# Shaping a helical minibinder against a LytR/CpsA/Psr family protein

Our starting design was a helical minibinder of 94 residues, set against the strands and loops of a LytR/CpsA/Psr regulator C-terminal domain-containing protein from Nocardiaceae. The target sequence may represent just one domain.

Target: MPPSSTTAPPTTTPAPTTPTGAAAKSVPVRVLNNSMIAGLAGKTANQLTAEGWNVVETGNYPGVNIPKTTVYYGNSAGDKEAGLAIAQELGITAEPKSSGLGESSPGVTVIVTGN

Starting binder: SEDEGLSEEERNRRNQRLAARIVKALEKSPKALEALERYEPDPSVKQSERDYRELLKLFRKIVAGEASPETIRIALMYLANNPKMSEAIAKALD

Computed backbone of the complex, before any changes:
Amino acid sequence: MPPSSTTAPPTTTPAPTTPTGAAAKSVPVRVLNNSMIAGLAGKTANQLTAEGWNVVETGNYPGVNIPKTTVYYGNSAGDKEAGLAIAQELGITAEPKSSGLGESSPGVTVIVTGN
Amino acid sequence: SEDEGLSEEERNRRNQRLAARIVKALEKSPKALEALERYEPDPSVKQSERDYRELLKLFRKIVAGEASPETIRIALMYLANNPKMSEAIAKALD
Repeated sequence: MPPSSTTAPPTTTPAPTTPTGAAAKSVPVRVLNNSMIAGLAGKTANQLTAEGWNVVETGNYPGVNIPKTTVYYGNSAGDKEAGLAIAQELGITAEPKSSGLGESSPGVTVIVTGN
Repeated sequence: SEDEGLSEEERNRRNQRLAARIVKALEKSPKALEALERYEPDPSVKQSERDYRELLKLFRKIVAGEASPETIRIALMYLANNPKMSEAIAKALD
């Protein structure tokens, strides 16, 4: 009749648990450079890939000038969760694509600047 | 090239000065556009090929006198982000 536990709860996480980060990690992520500093998109993409994010594209953002590095998330399932998590990991802000970029395509777009 | 002995900040400043020199030359003659047209982007780097096609469009607008300040900003960004291409263009201007 040994006790089952005396210190920490013996909680076994169910196998089908979908932690917030796991579902969000499949969201497609694009990293785009909006600055004259070469290699910023690649550096950030490498970091996000190493952290388990699904980076599907890197490149240059030819749109309006974005003054500070910002994460933009779409309206599809998991996009906001992924965007907020990425922003927290990078120590930057996140905005909806609709308000910041004037679009609502699926996924997350990280626009990197030197600021 | 001289990039291997430079700090990251020094490389960025050099890349930005090179981009500005190219755009200024382009405003005076089509030589930089002709140099870009002869440049062969590395097909193994998809970003380089995409940037090359966009930069051709921007250079044509600048030569035609149809560039906005936004056109100039974007061209400078693409040039600074593609130092090998920019070096080749600048060498052709020398």

The binder's helix 4 lay across the target's N33 to M36 and N60 to N65. Helix 1 reached the target's M36, I37 and K43, while helix 3 and a nearby loop met its strand from T58 to N60.

All structures and effects here came from a prediction model, so real binding may differ. Each design was compared with its parent, the best design up to that point. Substituted residues always belong to the binder, and their contact partners to the target.

## 1. Q16->M

We began in helix 1, where Q16 rested against the target's M36. Methionine there made a far poorer predicted binder, with no reliable placement on the target. One might expect two methionines to pair well, but the polar amide may have mattered at this spot.

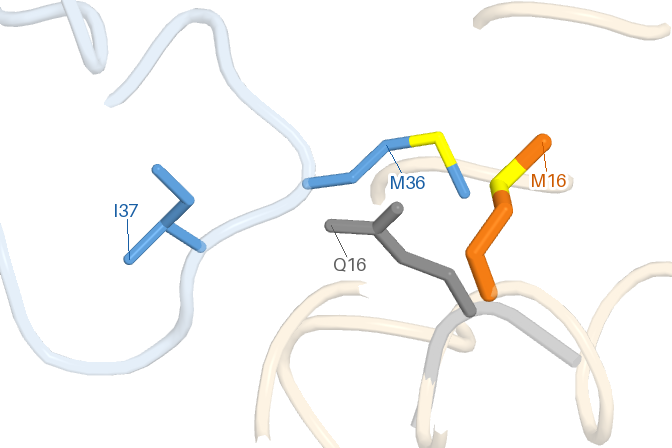
Q16->M overlaid on the parent's pose near target M36 and I37, with the old side chain gray, the new one orange and target residues blue. Here and below, any dashes link polar atoms that lie close in one sampled model; the text goes by what most predictions agree on, which may be fewer bonds.

## 2. A19->P and I74->M

A19 in helix 1 only grazed M36, and I74 in helix 4 leaned on P62. Replacing both, the design underperformed badly in silico, and its position became uncertain. Proline lacks the backbone NH that a helix needs, making it a natural suspect, although the flexible methionine could also have contributed.

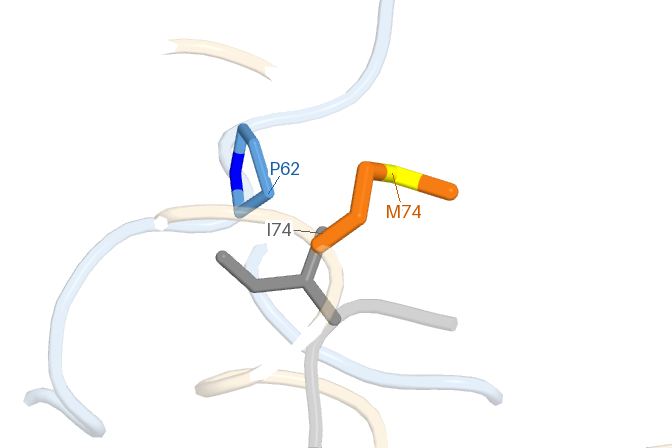
I74->M beside target P62.

## 3. Q47->M

The loop residue Q47 lay against the target's G59. Methionine was inferior by the score, and the model could not dock the design convincingly. Exposed strand backbone offers hydrogen bonds, so this site plausibly suits an amide better than a greasy side chain.

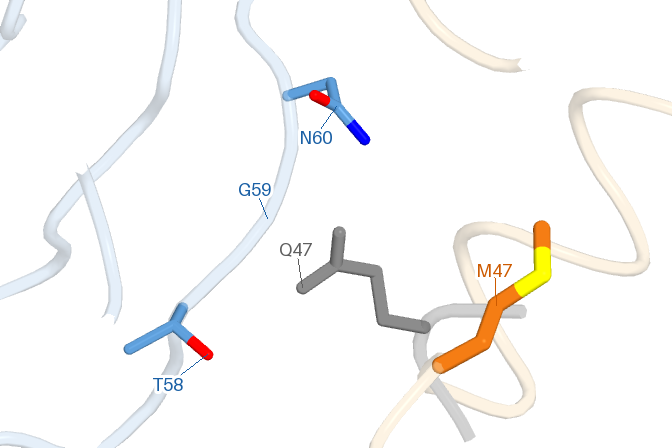
Q47->M with target T58, G59 and N60.

## 4. Q16->F, R73->I and L76->W

Q16 and L76 both touched M36, while R73 hydrogen-bonded to the backbone of G63 and lay along N65. Together, these substitutions were expected to reduce affinity sharply, and no dependable complex emerged. Two aromatic side chains may have crowded M36, and isoleucine could not supply arginine's hydrogen bond.

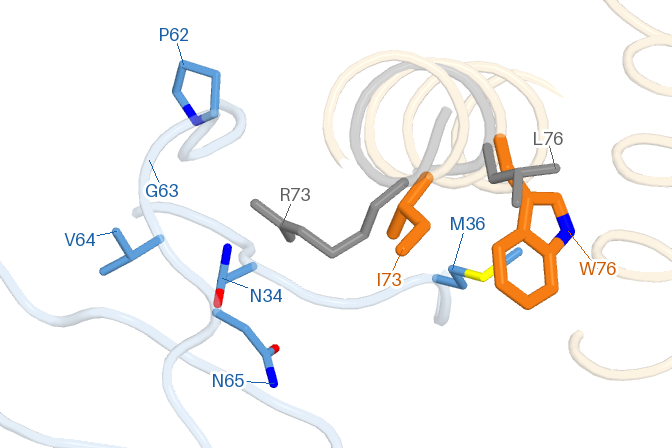
R73->I and L76->W on the parent's pose, with target N34, M36 and P62 to N65.

## 5. D51->E, E70->R and Y78->F

In helix 3, D51 hydrogen-bonded to N60. In helix 4, E70 brushed G63 and V64, and Y78 covered N60 and P62. This design scored far below its parent, with no trustworthy arrangement. A longer acid, a reversed charge and a missing hydroxyl arrived together, so we could not assign the blame.

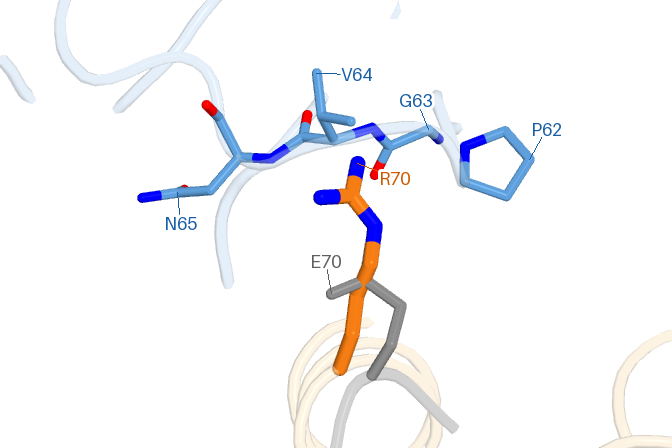
E70->R on the parent's pose, beside target P62 to N65.

## 6. R50->L, L76->I and N81->L

R50 bonded to the backbone of T58, and L76 touched M36. N81 hydrogen-bonded to N33 and the S35 backbone while resting on N60. The result was a much poorer predicted binder, which the model could not position securely. Leucines at 50 and 81 may have left polar target groups without partners.

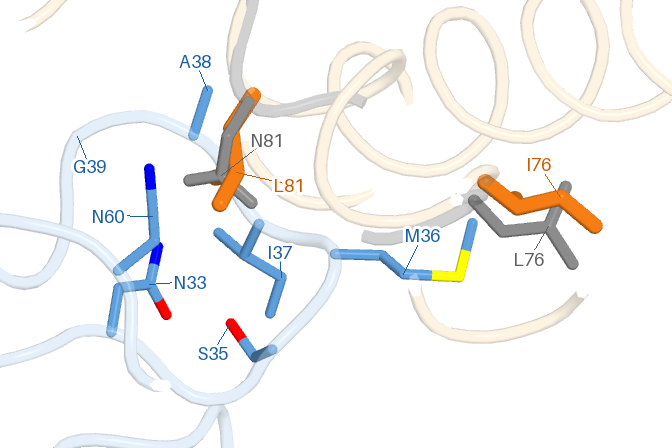
N81->L and L76->I on the parent's pose, with target N33, S35 to G39 and N60.

## 7. E8->D

Near the start of helix 1, E8 formed a salt bridge with the target's K43. The shorter acid outperformed it in silico, and D8 was carried forward. Yet D8 made no persistent target contact. The salt bridge was evidently dispensable, and the contacts did not explain the gain.

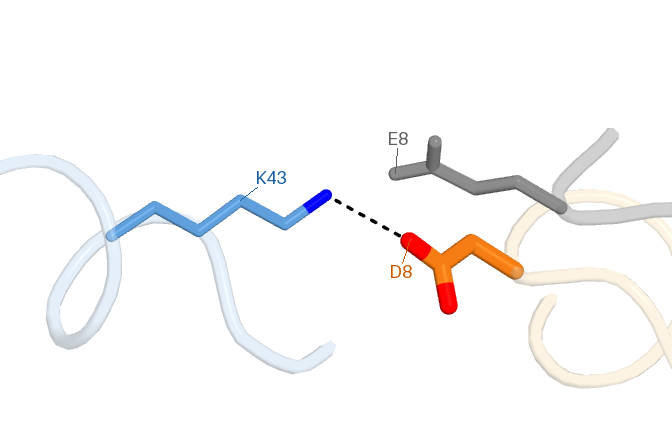
E8->D and target K43.

## 8. R73->Q and M77->F

In the new parent, R73 still met the G63 backbone and N65, and M77 lay on N34. Changing both was expected to reduce affinity greatly, and the binding mode was unresolved. Glutamine may have lacked the reach, or a rigid ring may have fitted poorly where methionine could bend.

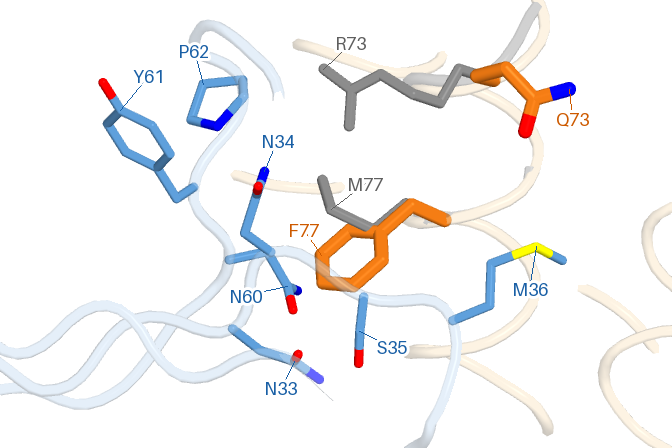
M77->F and R73->Q on the parent's pose, with target N33 to M36 and N60 to P62.

## 9. R50->K and D51->N

R50 now formed a salt bridge with E57, and its neighbor D51 bonded to N60. Both substitutions were chemically modest, but the design was far inferior by the score and had no credible docking. Lysine kept the positive charge, so losing the acid at 51 was a plausible cause, though it was not tested alone.

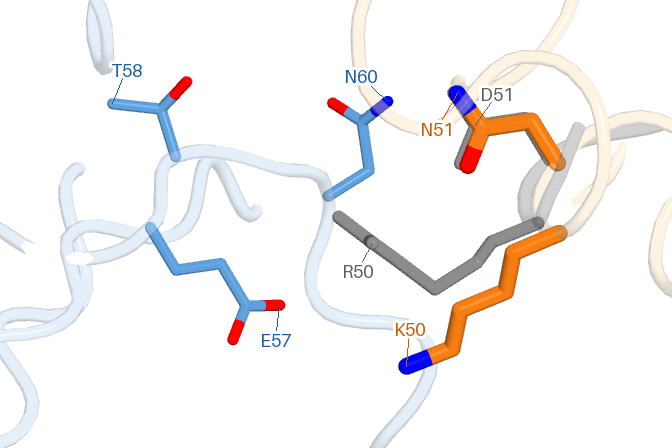
R50->K and D51->N on the parent's pose, facing target E57, T58 and N60.

## 10. N81->S

Next came a single substitution at N81, the partner of N33, S35 and N60. Serine gave a poorer predicted binder whose placement was doubtful. In this parent, a small hydroxyl apparently could not stand in for the amide's hydrogen bonds.

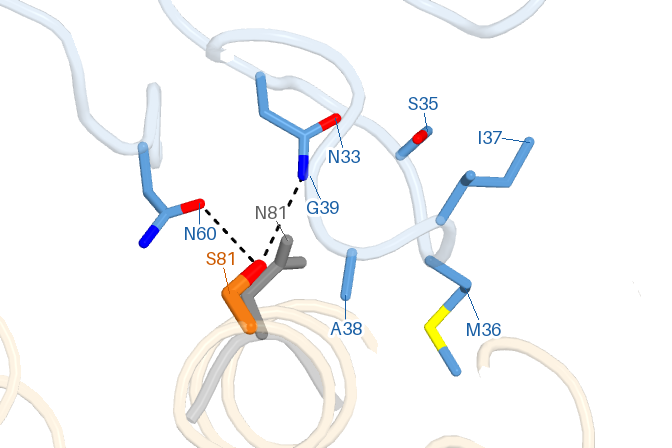
N81->S among target N33, S35 to G39 and N60.

## 11. E70->V

E70 only skimmed the target loop from G63 to N65. Valine nevertheless underperformed by a wide margin in silico, leaving no well-defined complex. Its branched side chain is unfavorable in helices and offers no hydrogen bond to that loop, and either feature could have mattered.

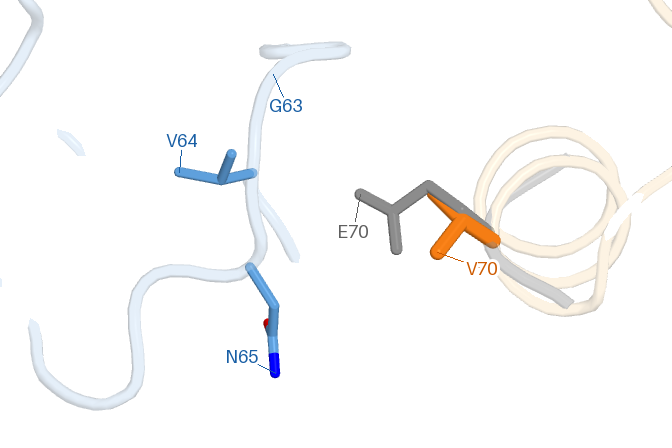
E70->V on the parent's pose, beside target G63, V64 and N65.

## 12. N12->W

N12 in helix 1 sat against the target's I37. With tryptophan, predicted affinity fell steeply and the model lost confidence in the docking. Even beside a hydrophobic partner, there may have been too little room for so large a ring.

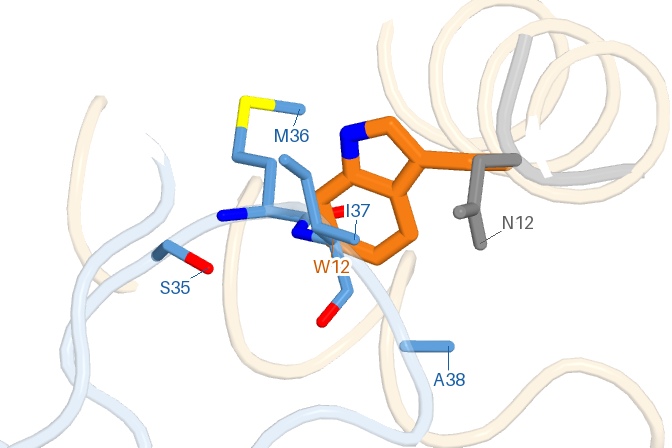
N12->W on the parent's pose, near target S35 to A38.

## 13. Q47->N and N81->Q

Here one amide was shortened and another lengthened: Q47 had touched G59, and N81 had met N33, S35 and N60. The design was a far poorer predicted binder, without a convincing pose. An extra methylene at 81 could have pushed the amide past its partners, but the substitutions were not separated.

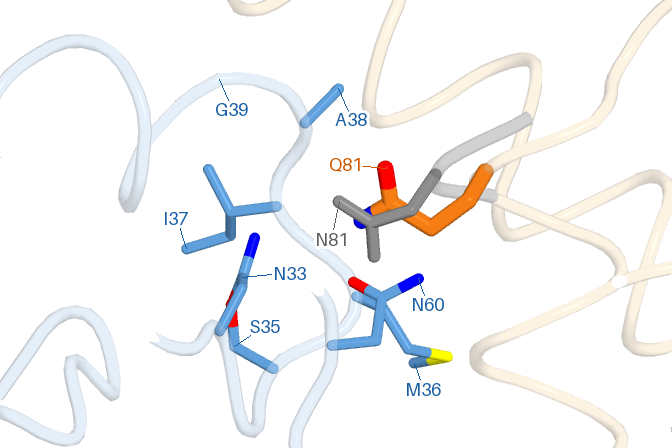
N81->Q with target N33, S35 to G39 and N60.

## 14. M77->F, A80->G and N81->Q

These helix 4 positions had met N34, M36 and the site around N33, respectively. Changing them together proved greatly inferior by the score, and the complex was uncertain. F77 and Q81 had each appeared in a losing design already, and glycine may also have loosened the helix.

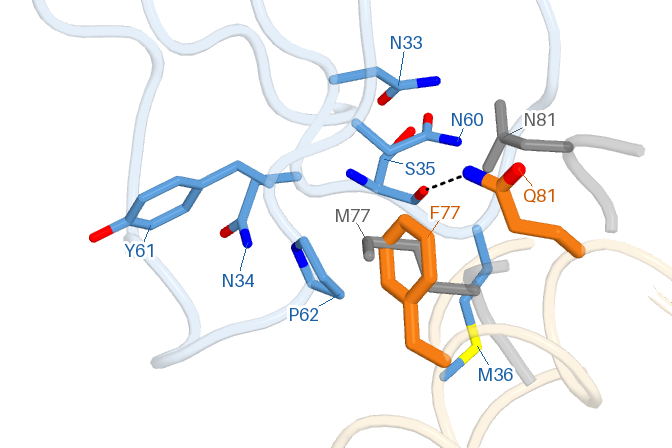
M77->F and N81->Q with target N33 to M36 and N60 to P62.

## 15. Q47->N and E70->N

Q47 lay on G59, and E70 made only glancing contact with G63 to N65. Asparagine at both positions was expected to enhance affinity greatly, and this design became the parent.

N47 hydrogen-bonded to the backbone of T58, N70 did the same with G63, and the binder's M77 gained contact with S35. Short amides seemed well suited to the exposed backbone at both ends of this stretch, though neither earned the credit alone. The result also pointed toward Q81 as the problem in design 13.

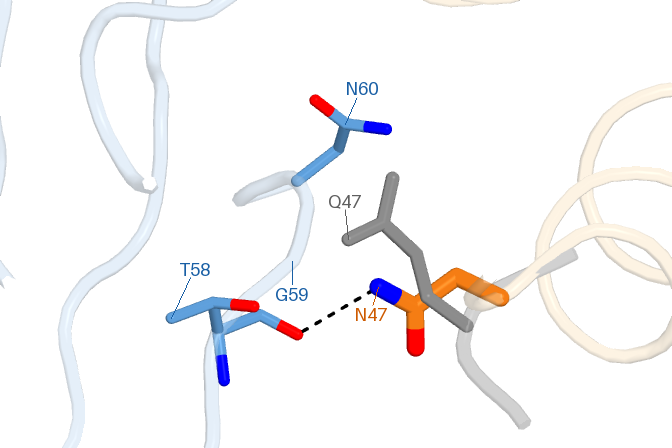
Q47->N beside target T58, G59 and N60.

## 16. R50->K, I74->L and N81->S

R50 paired with E57, I74 rested on P62, and N81 bonded to N33 and S35. The combination was a better predicted binder, and all three substitutions were kept.

K50 preserved the E57 salt bridge, despite sitting near the target's positively charged R30, and L74 stayed on P62. S81 hydrogen-bonded to N60, while the binder's M77 traded its S35 contact for N60. Serine alone had lost in design 10, so its effect apparently depended on the other changes, perhaps including the new asparagines.

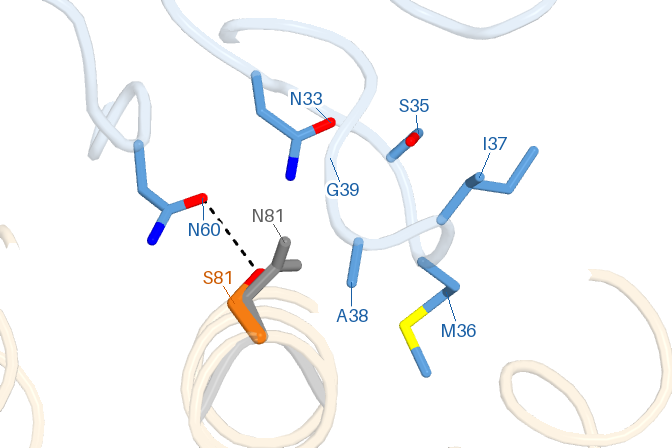
N81->S with target N33, S35 to G39 and N60.

## 17. K50->L and R73->E

K50 paired with E57 near R30, and R73 engaged the G63 backbone and N65. Replacing both positive residues, this design underperformed heavily in silico and could not be placed reliably. Leucine cannot form a salt bridge, and glutamate cannot donate a hydrogen bond to a backbone carbonyl, so either loss was a plausible cause.

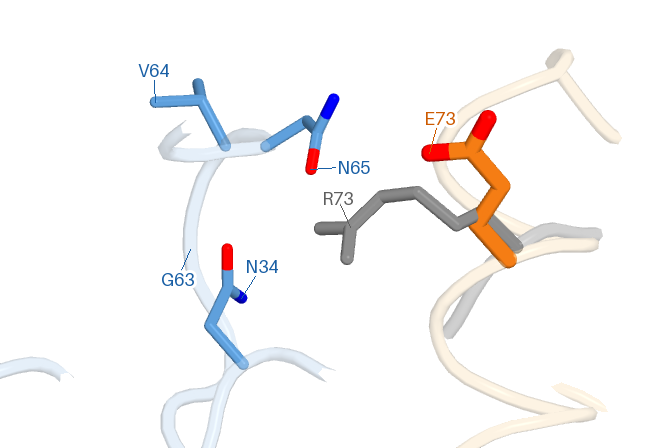
R73->E on the parent's pose, with target N34 and G63 to N65.

## 18. R73->K, M77->L and S81->K

R73 met G63 and N65, M77 lay on N34 and N60, and S81 bonded to N60. The substitutions were expected to reduce affinity substantially, with no dependable pose. Lysine may have been too long at 81, and even the conservative changes at 73 and 77 could have disturbed the fit.

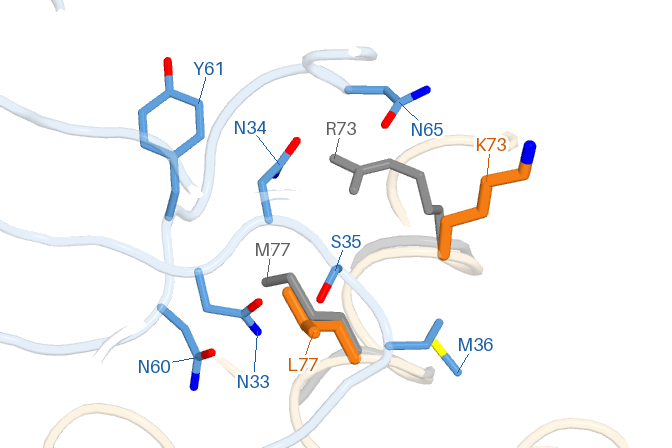
M77->L and R73->K on the parent's pose, with target N33 to M36, N60, Y61 and N65.

## What this target wants from a binder

The best overall was design 16, carrying E8->D, Q47->N, R50->K, E70->N, I74->L and N81->S. It was a far better predicted binder than the start, with a confidently modelled interface.

Final binder: SEDEGLSDEERNRRNQRLAARIVKALEKSPKALEALERYEPDPSVKNSEKDYRELLKLFRKIVAGEASPNTIRLALMYLASNPKMSEAIAKALD

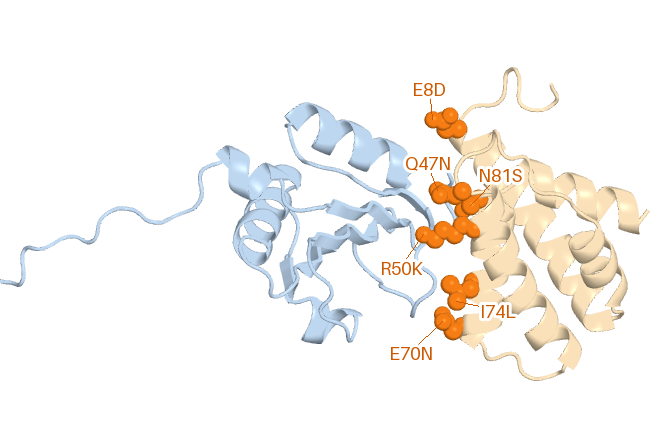
The whole final complex, with the target pale blue, the binder pale orange and side chains that differ from the start as orange spheres.

The predictions favored polar side chains along the target's strand and the following loop. Short amides at binder positions 47 and 70 reached the backbone of T58 and G63, supported by K46 at T58 and R73 at G63. A positive residue at 50 paired with E57, and D51 bonded to N60. Position 81 suited a compact polar residue: asparagine at first, and serine in the final setting.

Nonpolar contact came from the binder's L74 on P62, L76 on M36, M77 on N34 and N60, and Y78 on N60. In helix 1, N12 rested on I37, and Q16 both touched M36 and bonded to its backbone. The salt bridge to K43 was unnecessary.

The clearest things to avoid, in these predictions, were hydrophobic replacements at 12, 16, 47 and 70, each of which lost when tried alone. Designs that replaced R73 or M77, or put a larger residue at 81, also consistently lost, though always with other changes alongside. Overall, the model favored well-placed hydrogen bonds and moderate side chains over added hydrophobic bulk.